# Antibody Fv design against a KEOPS Pcc1-like subunit

## The starting interface

The starting design is an antibody Fv set against the KEOPS complex Pcc1-like subunit of Methanomicrobium sp. All structures and outcomes here come from a structural model, and are plausible predictions that no experiment has checked.

Target sequence: MKITGEISTQHTHPECVAKALDTDNMPYMKTAVRENTVVFTIESEKIRSVVATTDDYLMNLKIAQDMCEIEKDKKTAEKDRKHN

Starting design: VH: EVQLVQSGAEVKKPGESLRISCKGSGYIFKYYFISWVRQMPGKGLEWMGRIIAATGGTNYSPSFQGHVTLSADKSISTAYLQWSSLKASDTAIYYCARHNFQRKSGEYSWGQGTLVTVSS VL: DIQMTQSPSSLSASVGDRVTITCRASQSIYNYLNWYQQKPGKAPKLLIYAASNLQSGVPSRFSGRLSGTDFTLTISSLQPEDFATYYCQQLFERPWTFGQGTKVEIK

Predicted complex (target, then binder):
């Protein structure tokens, strides 16, 4: 059995999110950025691996999204303070 | 400064329940994972599982699946390790470790450990 | 599950000696490996992350290297405070297993 999957999500800071996920060293998954979209793909012969990897990806995505929003907010606030 | 403060030593009998805690400070709790690590007397380190503080999602080592439960309370930055029925073989020191969701990060801190003794 | 085979189990060395500890992974884990130091009665302490990166505050006599599935921790000149047990841990695939440990004793 060969299983393939894809999850696409839209982000205001897609490059930040994709970089934070750092999936390059996982042999059966990839992440990519297309415009404002982060695309996750997975290919595996094991159902349990697909379920576990996808679950892990979605949890890390939540963290990465939150961190990338905070990082941009901090930079904007700091820039505004300097230009007062 | 990042600190993980674990609950105090426990002495229990087989069949009793127990919940031990790991309270974090000095960082944003929900952006990190908490792993639990067992060290039996005179033995090495064993990874038991981890909890994702942001979501409550858990993953267990097969050796501990069904024997322990991990949970967290974000409102007080605390992770828990729980047994519904202790065994004598659960006698060990239990560490919590806070680490970044990025696995190649150097953000990795340990609690002081909780000694659990299970004897008749 | 990925097995981490650590060697030696123990060693004795003199102050000033060069010490090398090895972990071998049962499959490729790229550089998803940490090294820890644990002194008696204390919690473990991170020394090296991502196979070769020295943690802040760790003396430069500690270094990590990898070649394929073989990982080494080197102490270039052993000091009295380096008496401890050292562990590797892979973080590539859950369960995130540890090596068995290497106890370093000072002669």
């Amino acid at each position: 059995m060969k299983i393939t999957g894809e999850i696409s999500t839209q982000h205001t800071h897609p490059e930040c999110v994709a970089k934070a996920l750092d999936t390059d060293n996982m042999p059966y998954m990839k992440t990519a950025v297309r415009e404002n979209t982060v695309v996750f793909t997975i290919e595996s012969e094991k159902i349990r691996s697909v379920v576990a990897t996808t679950d892990d990806y979605l949890m890390n995505l939540k963290i990465a999204q939150d961190m990338c929003e905070i990082e941009k907010d901090k930079k904007t606030a700091e820039k505004d303070r300097k230009h007062n | 400064e990042v600190q993980l403060v674990q609950s105090g030593a426990e002495v229990k009998k087989p069949g009793e329940s127990l919940r031990i805690s790991c309270k974090g400070s000095g960082y944003i709790f929900k952006y990190y994972f908490i792993s639990w690590v067992r060290q039996m007397p005179g033995k090495g380190l064993e990874w038991m599982g981890r909890i994702i503080a942001a979501t409550g999602g858990t993953n267990y080592s097969p050796s501990f699946q069904g024997h322990v439960t991990l949970s967290a309370d974000k409102s007080i930055s605390t992770a828990y390790l729980q047994w519904s029925s202790l065994k004598a073989s659960d006698t060990a020191i239990y560490y919590c470790a806070r680490h970044n969701f990025q696995r190649k990060s150097g953000e990795y801190s340990w609690g002081q450990g909780t000694l659990v003794t299970v004897s008749s | 599950d990925i097995q981490m085979t650590q060697s030696p189990s123990s060693l004795s060395a003199s102050v000033g000696d060069r010490v090398t500890i090895t972990c071998r992974a049962s499959q490729s884990i790229y550089n998803y490996l940490n090294w820890y130091q644990q002194k008696p009665g204390k919690a473990p302490k991170l020394l090296i992350y991502a196979a070769s990166n020295l943690q802040s505050g760790v003396p430069s006599r500690f270094s990590g290297r990898l070649s394929g599935t073989d990982f080494t921790l080197t102490i270039s000149s052993l000091q009295p405070e380096d008496f401890a047990t050292y562990y590797c841990q892979q973080l590539f695939e859950r369960p995130w297993t540890f090596g068995q440990g290497t106890k370093v004793e000072i002669k």

H: and L: mark the heavy and light chains, each numbered sequentially, and unprefixed residues are the target's. H:Tyr31, H:Phe33, H:Ile52 and H:Phe101 cover a helical face running from Met59 to Ile70, while L:Arg94 forms a salt bridge with Asp56. H:Gln102 hydrogen-bonds to the Ala20 backbone, and L:Phe92 rests against Met26 in a nearby loop. Each variant is compared with its parent, the best design up to that point.

## The edges near Asp56 and Met26

H:R50L with L:Y30R replaces a CDR-H2 arginine that grazes Asp56 and a CDR-L1 tyrosine that grazes Pro27. Predicted binding is weaker. The model cannot place this variant reliably, so the cause is unclear.

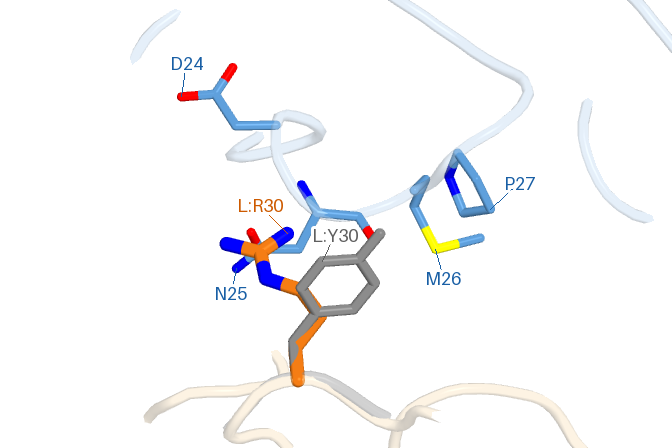
L:Y30R overlaid on the parent's pose near Met26 and Pro27, with the old side chain gray, the new one orange and target residues blue. Here and below, any dashes link polar atoms that lie close in one sampled model; the description keeps to bonds found in a majority of the models.

H:R50H and H:R103Y exchange the same arginine and another, in CDR-H3, that just reaches Met26. The pair is expected to reduce affinity. Again the pose is uncertain, though both variants give up positive charge near an acidic part of the target.

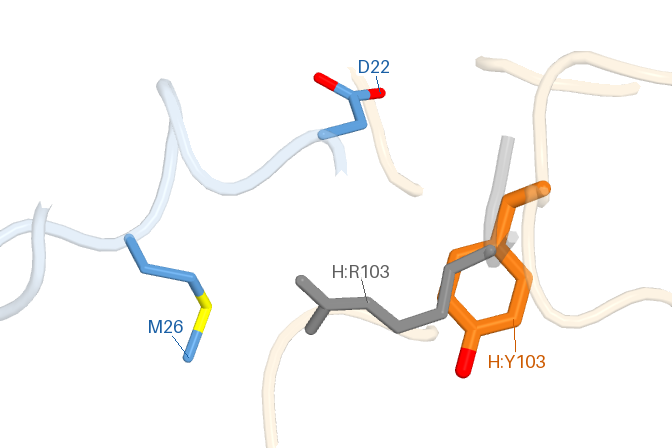
H:R103Y overlaid on the parent's pose near Asp22 and Met26.

## CDR-H1 and CDR-H3 across the helices

H:F33Y adds a hydroxyl to the CDR-H1 ring lying against Ile63. Predicted binding is greatly improved, and this variant becomes the parent. The tyrosine meets Met59 and hydrogen-bonds to Asn60, while H:Phe101 leaves Met67. The hydroxyl probably anchors the ring by supplying a polar partner within a largely hydrophobic face.

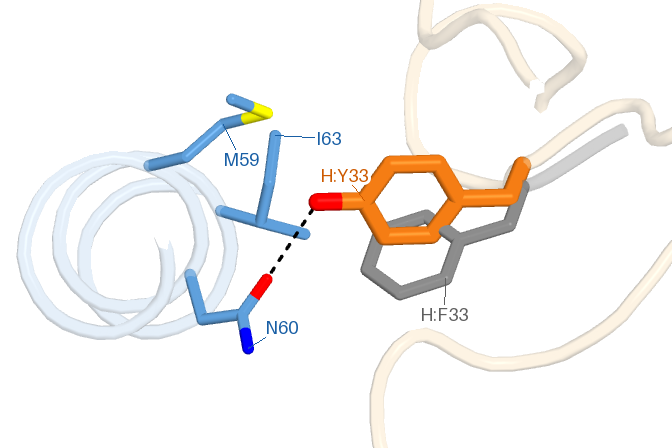
H:F33Y beside Met59, Asn60 and Ile63.

H:Y33R puts arginine in place of that tyrosine and its contacts with Met59 and Asn60. This is predicted to diminish binding sharply. No dependable pose emerges, but a flexible, charged chain is likely a poor substitute for a ring among hydrophobic neighbors.

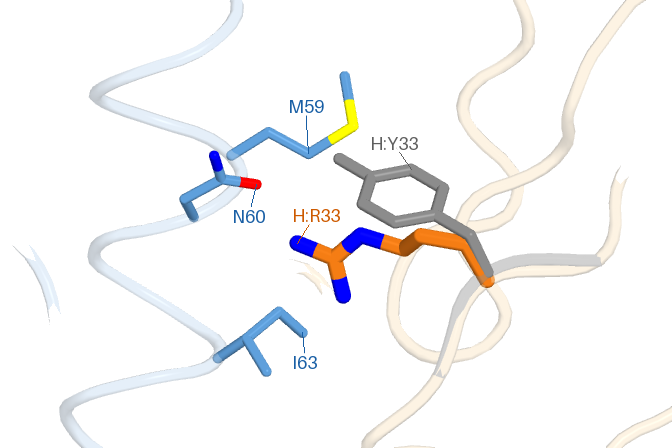
H:Y33R overlaid on the parent's pose near Met59, Asn60 and Ile63.

H:Y33H with H:F101V shrinks both the tyrosine and the CDR-H3 phenylalanine lying against Asn60, Ile63 and Ala64. Predicted binding is much weaker, and the placement is unresolved. The smaller side chains may leave the middle of the interface underfilled.

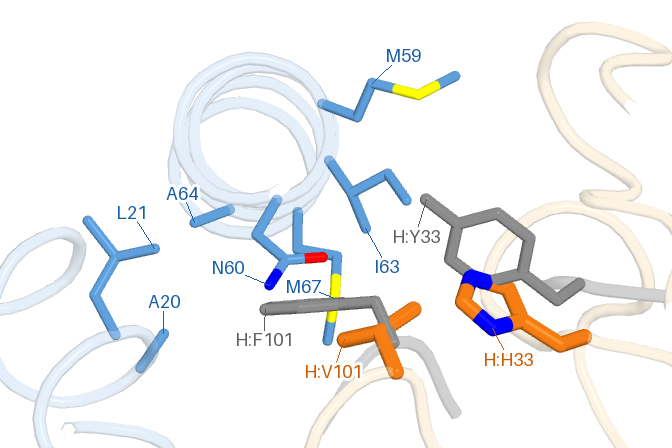
H:F101V and H:Y33H near Met59, Asn60, Ile63 and Ala64.

H:R103W replaces an arginine that now holds Asp24 through a salt bridge and a hydrogen bond from its own backbone. It is expected to hurt badly. The model settles on no clear arrangement, and since tryptophan cannot form the salt bridge, lost charge pairing is a likely cause.

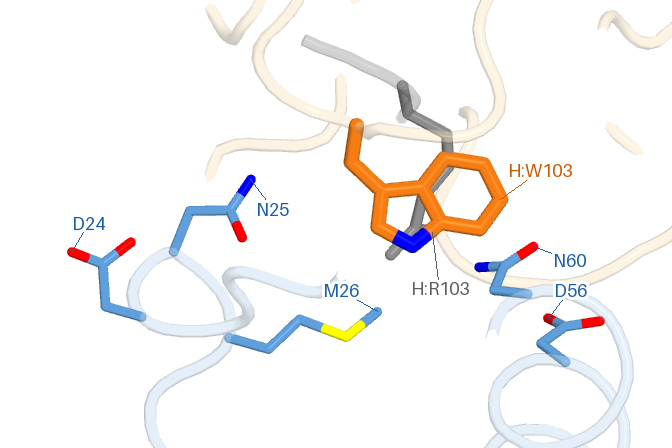
H:R103W near Asp24, Asn25 and Met26.

H:Y31N and L:Y30N turn two tyrosines into asparagines. H:Tyr31 lies along Asp66, Met67 and Ile70 and hydrogen-bonds to Asp66, while L:Tyr30 covers Pro27. Predicted binding is strongly reduced, leaving no trustworthy pose. Small polar groups presumably cannot cover the same nonpolar surface, though either mutation could be responsible.

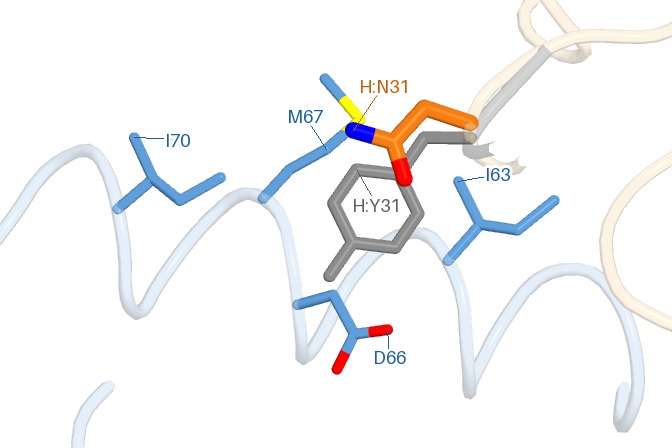
H:Y31N near Asp66, Met67 and Ile70.

H:Y31F with H:F101L removes the hydroxyl bonded to Asp66 and swaps the ring at Asn60, Ile63 and Ala64 for leucine. Predicted binding is essentially unchanged, so the parent stays. H:Phe31 keeps the tyrosine's packing and reaches Ile63, while H:Leu101 occupies the old site and hydrogen-bonds to Asn60 through its backbone. Amid other small shifts, preserved hydrophobic coverage seems to matter more than the H:Tyr31 hydroxyl.

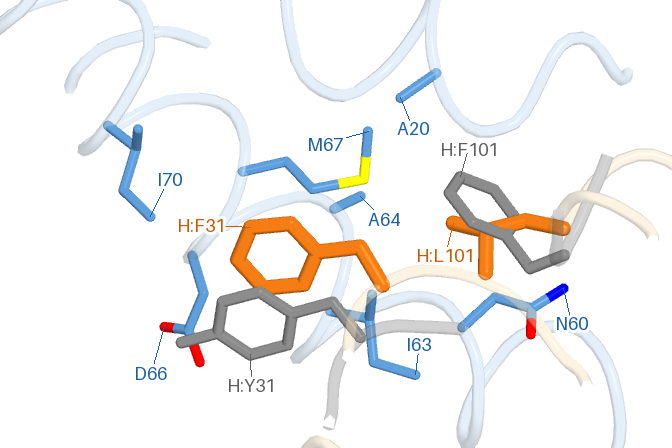
H:F101L and H:Y31F along Asn60, Ile63, Ala64, Asp66 and Met67.

H:Q102V replaces a glutamine hydrogen-bonded to Thr23 and the Ala20 backbone. It is expected neither to help nor to hurt, and is not retained. Valine sits against Asp24 instead, suggesting that those hydrogen bonds bring little net benefit.

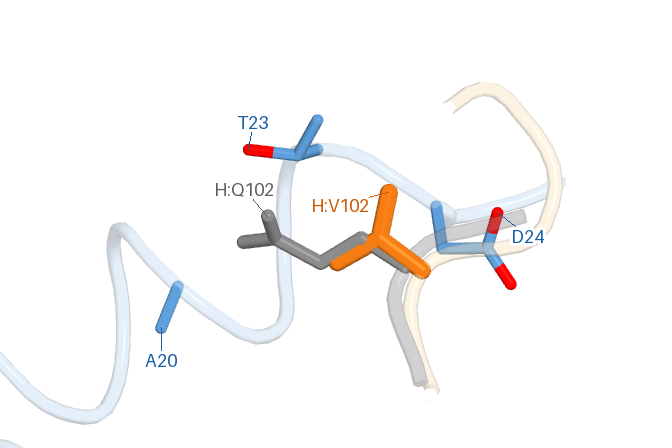
H:Q102V beside Ala20, Thr23 and Asp24.

## CDR-L1 at the Met26 loop

L:Y32L changes a tyrosine that touches Met26 and hydrogen-bonds to the backbone of Asp24 and Asn25. Predicted binding is stronger, making this the new parent. Leucine keeps only the Met26 contact, but L:Tyr30 gains Met26 and Tyr28, and H:Gln102 settles against Thr23. The smaller hydrophobic residue may let its neighbors fit more closely, outweighing the lost hydrogen bonds.

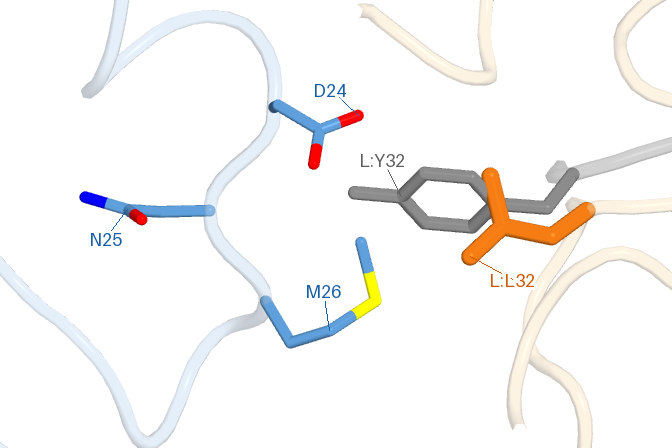
L:Y32L beside Asp24, Asn25 and Met26.

## The Asn60–Ile63 patch and its surroundings

H:F101I with L:R94D alters the ring against Asn60 and Ile63 and reverses the charge of the CDR-L3 arginine paired with Asp55 and Asp56. A steep drop in affinity is expected. The pose is undetermined; repulsion between aspartates is plausible, but the isoleucine may also contribute.

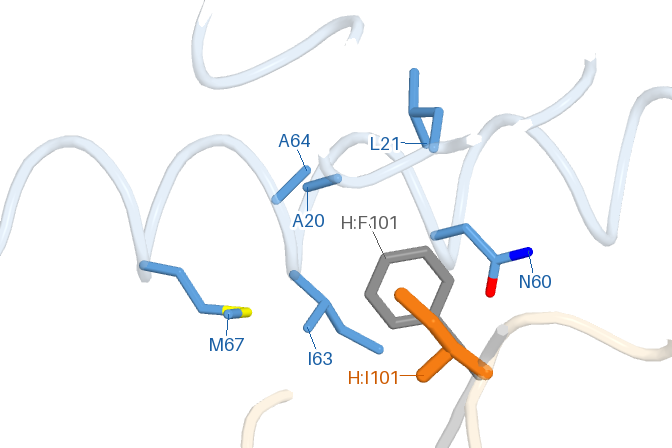
H:F101I near Ala20, Asn60 and Ile63.

H:F101R alone introduces a charge where the ring meets Asn60 and Ile63. Predicted binding is far weaker. Arginine reaches both residues, yet H:Tyr33 loses Ile63, H:Thr55 loses Met59 and H:Gln102 loses its packing against Thr23. A charge in this mostly nonpolar site is probably costly and unsettles the neighbors.

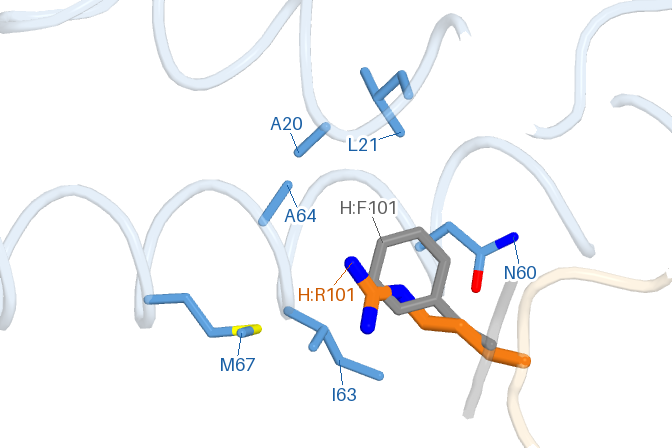
H:F101R among Ala20, Leu21, Asn60 and Ile63.

H:F101L with H:R103F changes that ring and the arginine that grips Asp24 through packing, hydrogen bonds and a salt bridge. The combination is predicted to diminish binding severely and yields no credible pose. Leucine at H:101 was tolerated in another combination, so suspicion falls on losing H:Arg103.

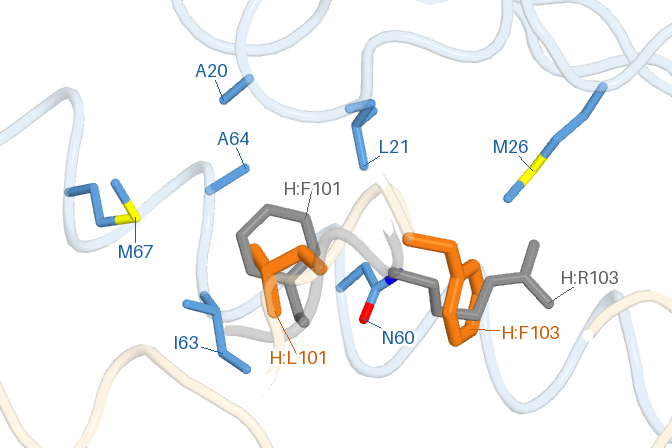
H:F101L and H:R103F near Met26, Asn60 and Ile63.

H:F101K and L:L32T replace the ring against Asn60 and Ile63 and the leucine against Met26. Predicted binding is greatly reduced. Threonine still meets Met26, but lysine leaves the patch and only skims Thr23 and Asp24, while H:Gln102 loses its bond to Ala20. The vacated patch is a likely cause, although the mutations are not separated.

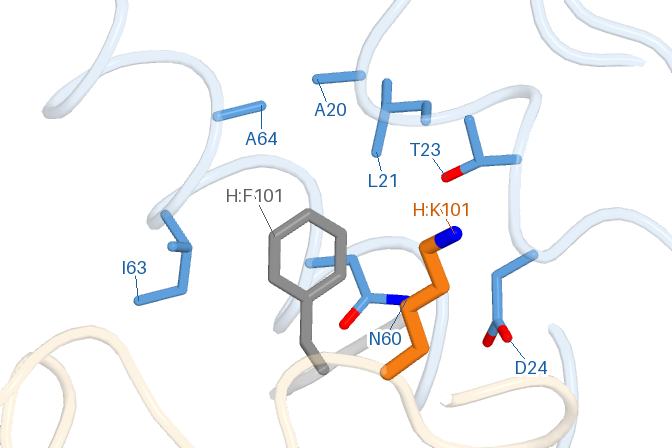
H:F101K near Thr23, Asp24, Asn60 and Ile63.

## CDR-H2 along the helix, with CDR-H3 and CDR-L3

H:A54L with H:K104R enlarges two residues in marginal contact, the alanine near Lys62, Ile63 and Asp66 and the lysine near Thr23 through Met26. This is expected to enhance affinity, and both mutations pass into the parent. Leucine nestles against Lys62 and Ile63, while arginine hydrogen-bonds to the backbone of Thr23 and Asn25. H:Tyr33 and H:Asn59 take over Met59 from H:Ile52 and H:Thr55. Either mutation could help by turning a loose approach into a firm contact.

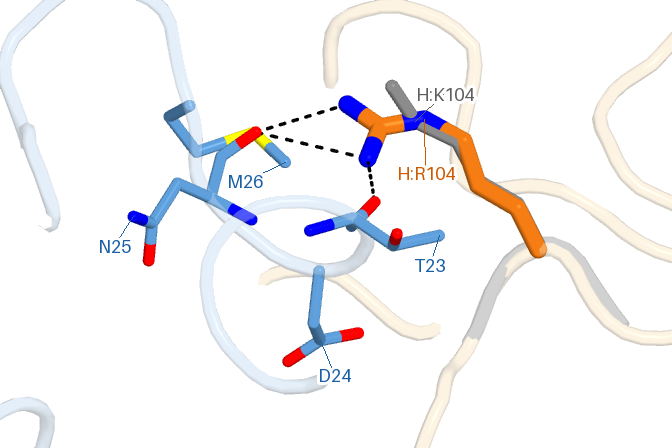
H:K104R beside Thr23, Asp24, Asn25 and Met26.

H:F101M puts a flexible hydrophobic chain where the ring now touches Ala20, Asn60 and Ile63. Predicted binding is about the same, and phenylalanine stays. Methionine covers Asn60, Ile63 and Ala64, suggesting that this site needs nonpolar bulk more than aromaticity.

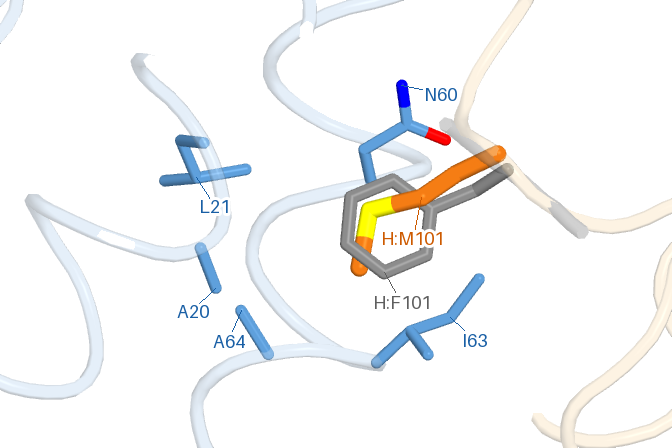
H:F101M among Ala20, Asn60, Ile63 and Ala64.

H:R50M with H:I52L changes an arginine now salt-bridged to Asp56 and an isoleucine against Ile63. The pair is expected to hurt. Leucine reaches Met59 and Ile63, but methionine finds no lasting partner, H:Asn59 lets go of Asp55 and Met59, and H:Tyr33 loses Ile63. The missing positive charge may be responsible, as in the other H:50 variants, though none isolates it.

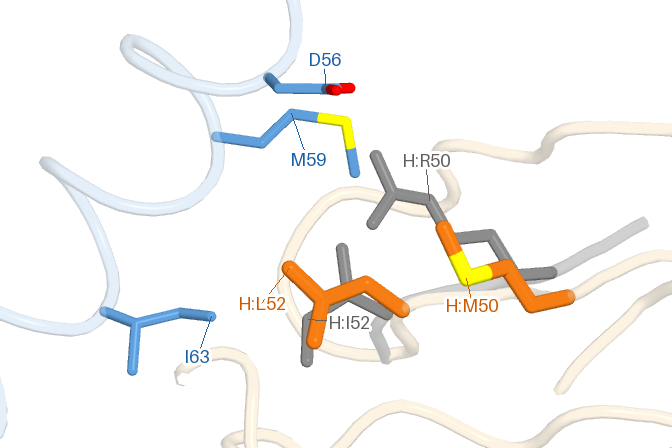
H:I52L and H:R50M near Asp56, Met59 and Ile63.

H:G57D with L:W96F replaces a CDR-H2 glycine that brushes Met59 and a CDR-L3 tryptophan without persistent target contact. Predicted binding is improved, and both are kept. Aspartate lies against Met59, H:Tyr31 gains Ile63, and L:Phe96 remains out of steady contact. Added packing or an indirect loop adjustment could be at work; the contacts do not settle which.

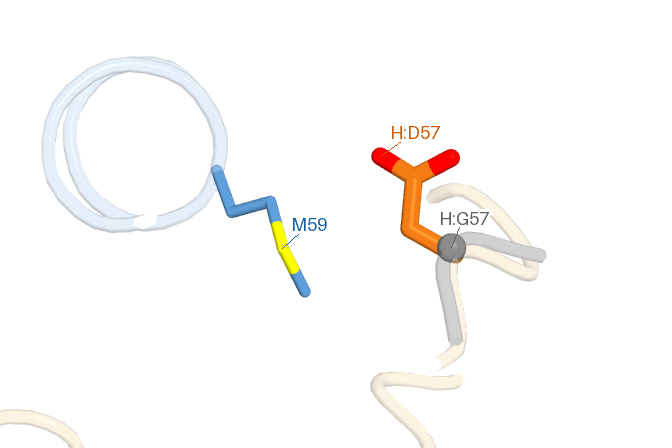
H:G57D beside Met59.

## What the target wants

The best design carries H:F33Y, H:A54L, H:G57D, H:K104R, L:Y32L and L:W96F. Its modelled interface is confident, and its predicted binding is far stronger than the starting design's.

Final design: VH: EVQLVQSGAEVKKPGESLRISCKGSGYIFKYYYISWVRQMPGKGLEWMGRIIALTGDTNYSPSFQGHVTLSADKSISTAYLQWSSLKASDTAIYYCARHNFQRRSGEYSWGQGTLVTVSS VL: DIQMTQSPSSLSASVGDRVTITCRASQSIYNLLNWYQQKPGKAPKLLIYAASNLQSGVPSRFSGRLSGTDFTLTISSLQPEDFATYYCQQLFERPFTFGQGTKVEIK

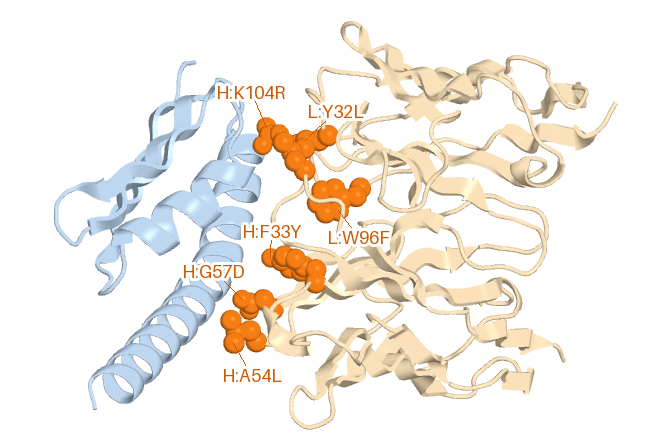
The final complex, with the target pale blue, the binder pale orange and side chains that differ from the start as orange spheres.

On the helical face around Ile63, the predictions favor hydrophobic coverage with a well-placed polar group: tyrosine at H:33 to bond with Asn60, an aromatic ring at H:31, and phenylalanine or a sizable nonpolar substitute such as methionine at H:101. At the Met26 loop they favor leucine over tyrosine at L:32. H:Leu54, H:Arg104, H:Asp57 and L:Phe96 are supported only as pairs.

The acidic residues call for arginines, most clearly at H:103 for Asp24 and, on less direct evidence, at H:50 and L:94 for Asp56 and Asp55. H:102 is more permissive, accepting glutamine or valine. The predictions argue against removing those arginines, putting positive charge at H:33 or H:101, or shrinking the contacting rings to small polar side chains.